# Side-chain substitutions in a minibinder designed against human MGME1

Target, mitochondrial genome maintenance exonuclease 1 (MGME1, UniProt Q9BQP7): VPQNWFPIFNPERSDKPNASDPSVPLKIPLQRNVIPSVTRVLQQTMTKQQVFLLERWKQRMILELGEDGFKEYTSNVFLQGKRFHEALESILSPQETLKERDENLLKSGYIESVQHILKDVSGVRALESAVQHETLNYIGLLDCVAEYQGKLCVIDWKTSEKPKPFIQSTFDNPLQVVAYMGAMNHDTNYSFQVQCGLIVVAYKDGSPAHPHFMDAELCSQYWTKWLLRLEEYTEKKKNQ

Starting minibinder, 96 residues: SKTEVIVYIWFEGDSPEELFKAIRRLVEKAEELAKKLGATVTVVWLLEGDEVFIFIEVKGVPEEVRKELAKRLAEEAKKLAEELGLKVEIEVYTKS

Predicted structure:
Amino acid sequence: VPQNWFPIFNPERSDKPNASDPSVPLKIPLQRNVIPSVTRVLQQTMTKQQVFLLERWKQRMILELGEDGFKEYTSNVFLQGKRFHEALESILSPQETLKERDENLLKSGYIESVQHILKDVSGVRALESAVQHETLNYIGLLDCVAEYQGKLCVIDWKTSEKPKPFIQSTFDNPLQVVAYMGAMNHDTNYSFQVQCGLIVVAYKDGSPAHPHFMDAELCSQYWTKWLLRLEEYTEKKKNQ
Amino acid sequence: SKTEVIVYIWFEGDSPEELFKAIRRLVEKAEELAKKLGATVTVVWLLEGDEVFIFIEVKGVPEEVRKELAKRLAEEAKKLAEELGLKVEIEVYTKS
């Protein structure tokens, strides 16, 4: 049980944006400072078991590809993920048209993979937008806030390459989503809150992406786990 | 004094739907067995492409019960892989 428990939801906020909301999704700029990011907290609080699993996976990949092949593979996976997020931001922005975009960003299996999900996404309220939890002192950059099948969600997009995908931080995908959610719900740059999450796993070959919906109860459960990770991070920094 | 029985399960397949079914059914089985045997389980999973990594830590009961739960989870994982057409690797890690 975390010593410094804090609620993920803000009862003083509406879970619906105001009717007078701007037609352009929010994009709060990320400002780097001394407070930690969500991803840094998660990376620096990995359990020994998580490190063991990741190391085992790395060794299997190195056996298959060689060390140089593994380095190239992971670099390409990272680049593909960045390009995917850029393409999604472009597609979901109401001010941009496809004519104004780099068409090569839009031609990927990952974008094909999410098409059926995007048909259920509407009411985009934020894209690639910074969040800060001023009380708990952490920051993040959320991918998207939009309605999915009628429910307002923090949406996190993930790439997965067939046949041999791996990303070290994806063990903690639900924690990342709820950390962004909790920060947003208490961030003065936002006037509304979100109680649901969605993790969308897109595939390189264009196979239909898999959505993982997180209702408010599941988000609350993962929020407690996030608070423990944040507490562990804070304690480690005290002992440095 | 800490619980150190861990089940690592790796599934591989070319159907994301079957991989998610495997995750869901294994988590449900883990929770069912934990409730029946009075244990606590923590499940962490990662889905990347055609691979799923699942880590299950078993706590809160004597070592023999933790090993029995781990054995049943390994058996369930093999059953799911066969049923869903997935490749599987399983490792039970025990630390005293």

The target site considered here was mostly helical. It combined hydrophobic side chains (M46, V51, L54, F70, F78, L79) with polar ones (Q43, Q44, T74, S75, N239, Q240), the acidic E55, and many basic residues, including R40, K58, K71, K82, K236 and K237.

All structures and effects described here came from a structure prediction model, and binding was never measured. Below, target residues are identified as such; all others belong to the binder.

## Step 1. P16M and G49Y

P16 lay in helix 1 and G49 in a loop. Neither had assignable contacts, because the starting design could not be placed reliably on the target.

Predicted binding was unchanged and remained poor. The larger hydrophobic side chains produced no defined interface, and the starting design was retained.

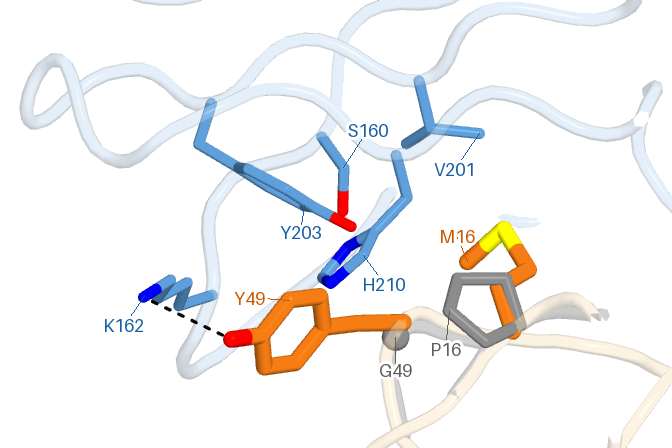
G49Y and P16M near target S160, K162, V201, Y203 and H210, with the old binder overlaid on the new pose, old side chains in gray, new ones in orange and target residues in blue. Only one of the repeated predictions is pictured each time, with dashes for its possible hydrogen bonds; the discussion ignores those that don't recur across predictions.

## Step 2. I6E, R24K, T42K and V44Y

These substitutions fell in strand 1 (I6), helix 1 (R24) and strand 2 (T42, V44), again at positions without assignable contacts.

Predicted binding was greatly improved, and this became the best design so far. E6 formed a salt bridge with target K236, and Y44 rested against target V51 and E55. K24 and K42 made no persistent contact. A charge pair and added packing may together have anchored the sheet, although no substitution was tested alone.

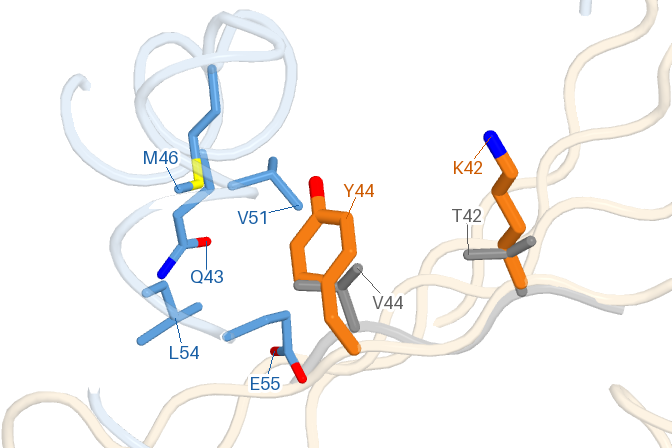
V44Y and T42K in overlay, with target Q43, M46, V51, L54 and E55.

## Step 3. K24Q, Y44T and Y93W

K24 had no regular partner, whereas Y44 lay against target V51 and E55. Y93, in strand 4, hydrogen-bonded to target Q44 and nestled among target Q44, K236, K237 and Q240.

The set greatly reduced predicted binding and was discarded. The binder no longer had a reliable position. Tryptophan is bulkier than tyrosine and lacks its hydroxyl, so it may have fitted poorly at 93, but the polar threonine at 44 could also have contributed.

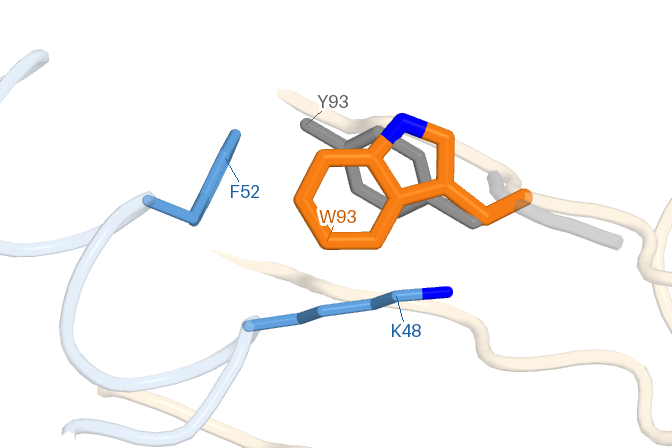
Y93W in overlay, with target K48 and F52.

## Step 4. P16Q, E17T, E91T and Y93V

In helix 1, P16 touched target S75, F78 and L79, and E17 paired with target K71. In strand 4, E91 formed a salt bridge with target K237 and, like Y93, hydrogen-bonded to target Q44.

Predicted binding was sharply reduced, so the step 2 design was kept. No dependable complex emerged. Removing carboxylates that faced lysines, along with a well-packed aromatic ring, probably weakened separate parts of the interface at once.

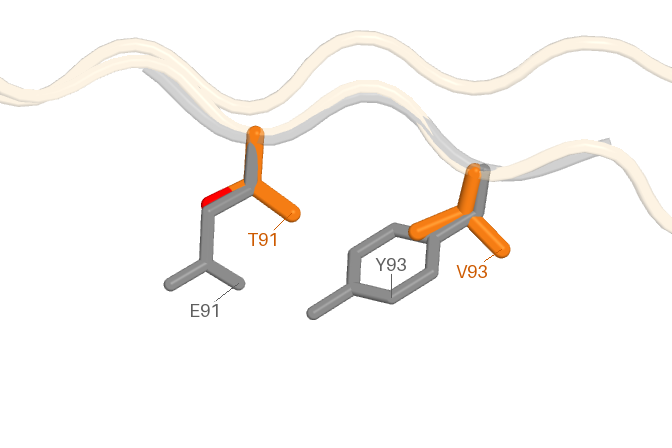
Y93V and E91T in overlay, with no target residue near enough to draw.

## Step 5. W10E, F20Q, D50W and Y93Q

W10, in strand 1, lay against target R40 and Q44 and hydrogen-bonded to target Q43. F20, in helix 1, covered target K71 and T74. Loop residue D50 only grazed target F78 and K82, while Y93 occupied its niche beside target Q44.

A large reduction in predicted binding followed, and the variant was dropped. Its placement was uncertain. Aromatic rings can pack along the aliphatic portions of arginine, lysine and glutamine, and the flexible polar replacements probably offered too little surface for this. A separate cost from D50W could not be excluded.

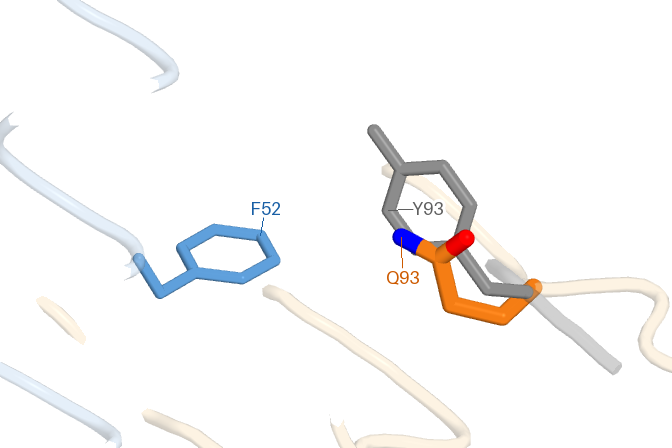
Y93Q in overlay, with target F52.

## Step 6. K21E, K24E, E28K, E31R and Y44I

Four charge reversals affected helix 1 residues that had no lasting target contact. The fifth substitution replaced Y44, which touched target V51 and E55.

Predicted binding was slightly improved, and all five were carried forward. E24 now lay against target K71 and formed a salt bridge with it, a plausible benefit of presenting an acid to a lysine. I44 kept the tyrosine's partners, suggesting that a ring was unnecessary there. Nearby, L46 lost its packing against target M46, which may have limited the gain.

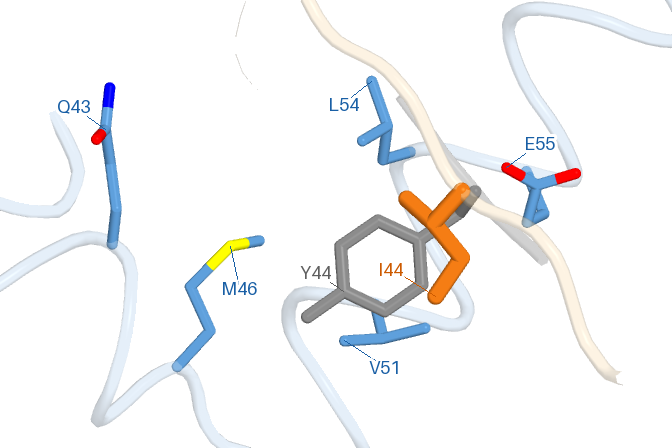
Y44I with target Q43, M46, V51, L54 and E55.

## Step 7. W10Q, E48S, F53T, E91D and T94H

All five positions lay in the sheet. W10 covered target R40 and Q44, and W10, E48 and F53 each contacted target Q43. E91 paired with target K237, and T94 shared a main-chain hydrogen bond with target N239.

This combination reduced predicted binding and was not kept. Polar contacts were nevertheless plentiful: Q10 hydrogen-bonded to target R40, T53 to target Q43, and D91 to target Q44, with D91 also forming salt bridges to target R40 and K237. However, S48 and H94 made only glancing contact, and E51 lost its salt bridge to target R40. The new polar interactions apparently did not compensate for these losses and the missing aromatic packing.

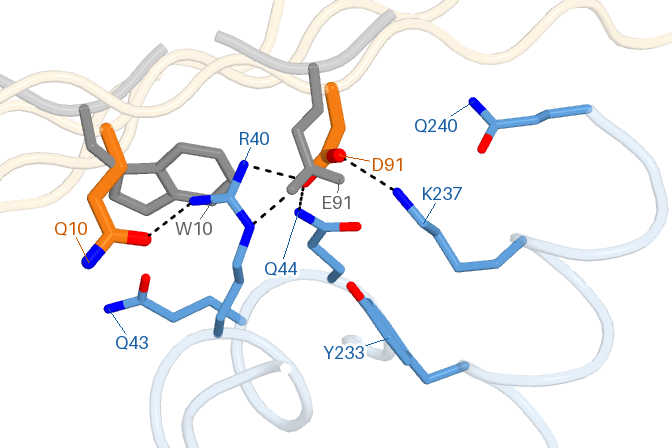
E91D and W10Q with target R40, Q43, Q44, Y233, K237 and Q240.

## Step 8. E21K, R31E, I44V, L46W and L47I

E21 and R31, in helix 1, had no stable partners. Along strand 2, I44 touched target V51 and E55, L46 touched target L54, and L47 touched target T74 and F78.

Predicted binding was improved, making this the best design so far. W46 reached target M46 as well as L54, while V44 and I47 kept their predecessors' partners and K21 and E31 remained unengaged. Elsewhere, W10 gained packing against target Q43 and E91 a hydrogen bond to target Q240, although T94 lost its main-chain bond. Fuller coverage of the hydrophobic patch by the indole was a likely explanation, but L46W was not isolated.

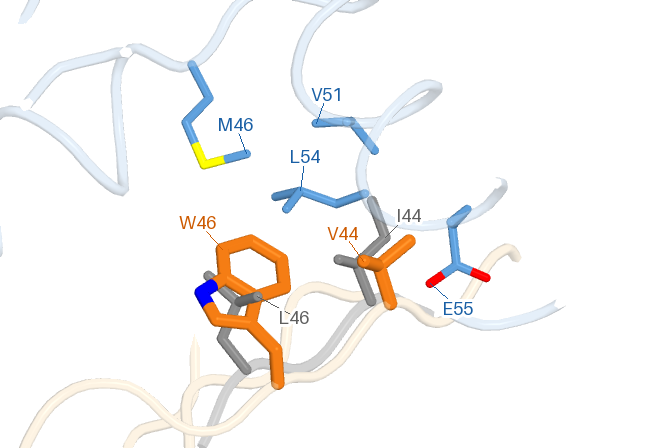
I44V and L46W with target M46, V51, L54 and E55.

## Step 9. E6W, Y8T, V43K and W45Y

In strand 1, E6 and Y8 both made polar contacts with target K236, and Y8 also leaned on target Q44. In strand 2, V43 brushed target E55, while W45 lay against target K58 and F70 and hydrogen-bonded to that lysine through its backbone.

Predicted binding was greatly reduced, and the step 8 design stood. The model found no convincing arrangement for the complex. Possible causes included the loss of partners for target K236, a smaller ring at 45, and added positive charge near a basic surface.

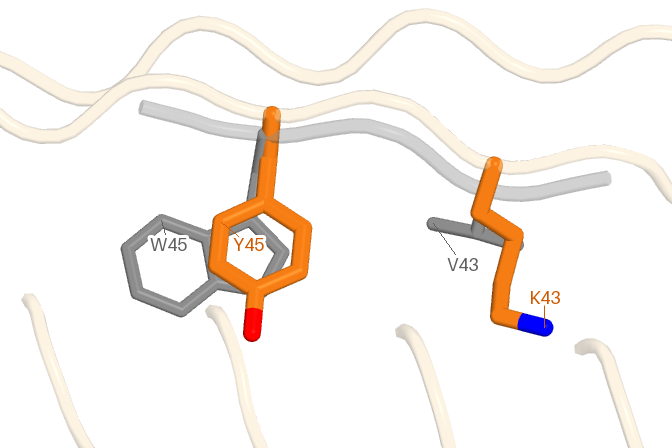
W45Y and V43K in overlay, with no target residue within drawing range.

## Step 10. F20H, V43N, W46L, E51Y and K95S

F20 rested on target K71 and T74, and W46 on target M46 and L54. E51, in strand 3, formed a salt bridge with target R40. V43 scarcely reached target E55, and K95, in strand 4, had no consistent contact.

The variant was rejected, with predicted binding much reduced and no trustworthy placement. Leucine at 46 had supported a defined interface earlier, so that reversion alone seemed an unlikely cause. Losing the charge at 51 or the hydrophobic ring at 20 may have mattered more.

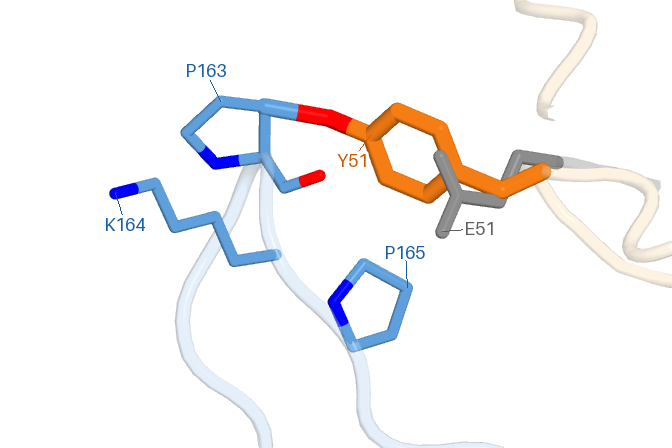
E51Y in overlay, with target P163, K164 and P165.

## Step 11. V65E, R66L, E68K, E76M and T94V

Four substitutions lay in helix 2 and the last in strand 4. None of the replaced residues contacted the target consistently.

Together they improved predicted binding and were carried forward. The helix 2 positions stayed out of the interface, V94 only skimmed target N239, and hydrogen bonds from W45 to target K58 and from E48 to target Q43 disappeared. The contacts did not explain the gain. An effect on the binder's own fold was possible, since valine suits strands and leucine and methionine suit helices.

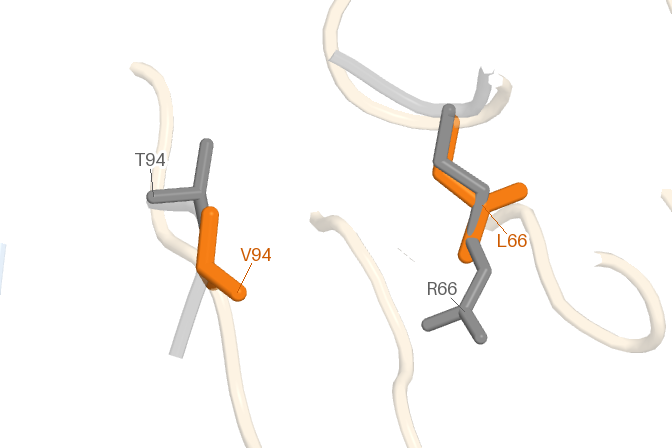
T94V and R66L, with no target residue close enough to show.

## Step 12. W45L and E89W

W45 lay against target K58 and F70. E89, in strand 4, ran alongside target R40 and formed a salt bridge with it.

Predicted binding was severely reduced, leaving the step 11 design in place. No contacts could be assigned with confidence. Leucine may have been too small to replace the indole, or tryptophan may have been a poor substitute for the acid beside the arginine; the two effects could not be separated.

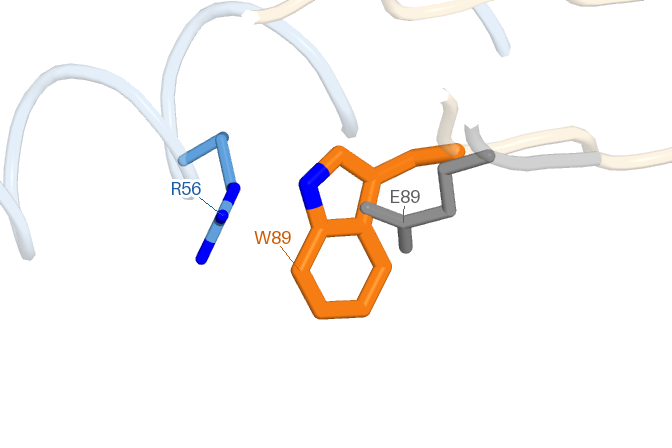
E89W in overlay, with target R56.

## Step 13. P16M

This substitution, part of step 1, was now made alone. P16 sat in helix 1 against target S75, F78 and L79.

Predicted binding was essentially unchanged, and proline was retained. M16 touched target S75 and F78 but not L79. L19 and F20 lost some packing, whereas W45 gained contact with target T74 and E48 hydrogen-bonded to target Q43 and S169. These shifts may have balanced out, and the position appeared to tolerate either nonpolar residue.

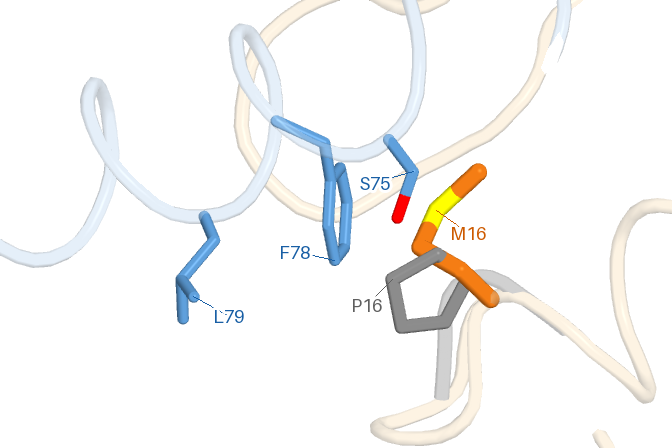
P16M with target S75, F78 and L79.

## Step 14. F55Y

F55, in strand 3, rested against target V51. The substitution added a hydroxyl to its ring.

Predicted binding stayed about the same, so phenylalanine was kept. Y55 had no lasting contact, and packing was also lost between F20 and target S75, V44 and target L54, and W45 and target F70. Restored hydrogen bonds from W45 to target K58 and from E48 to target Q43, with new packing of D50 against target K82, may have compensated.

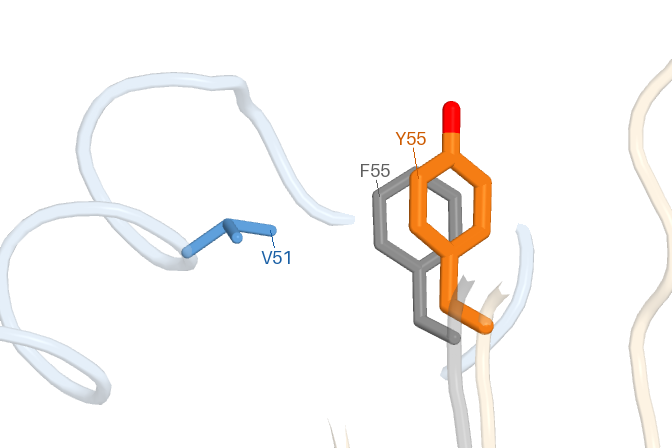
F55Y with target V51.

## The final design and the preferences of the site

The best design overall came from step 11: SKTEVEVYIWFEGDSPEELFKAIERLVKKAEELAKKLGATVKVVWWIEGDEVFIFIEVKGVPEEELKKLAKRLAEMAKKLAEELGLKVEIEVYVKS

It differed from the start by I6E, R24E, E28K, T42K, L46W, L47I, V65E, R66L, E68K, E76M and T94V. Its predicted binding was greatly improved, and its interface was modelled with confidence.

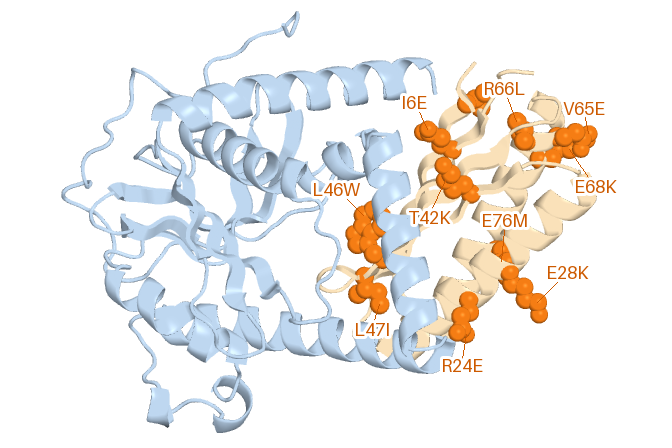
The final complex, with the target in pale blue, the binder in pale orange and side chains that differ from the start as orange spheres.

The predictions favored acidic side chains opposite the target's basic residues: E6 with target K236, D14 with target K82, E24 with target K71, E51 and E89 with target R40, and E91 with target K237. They also favored broad aromatic surfaces. Y8, W10, F53 and Y93 surrounded target Q43 and Q44, F20 covered target K71 and T74, W45 met target K58 and F70, and W46 spanned target M46 and L54.

Other packing positions were more permissive. Valine, isoleucine and tyrosine all served at 44. Proline or methionine at 16 and leucine or isoleucine at 47 suited target F78, and position 55 accepted phenylalanine or tyrosine.

The predictions disfavored exchanging interface aromatics for smaller or polar residues and removing acids from salt bridges. Every variant that replaced Y93, W45, F20 or W10 had reduced predicted binding, although each carried other substitutions too. The favored binder kept those rings and surrounded them with carboxylates matched to the target's lysines and arginine.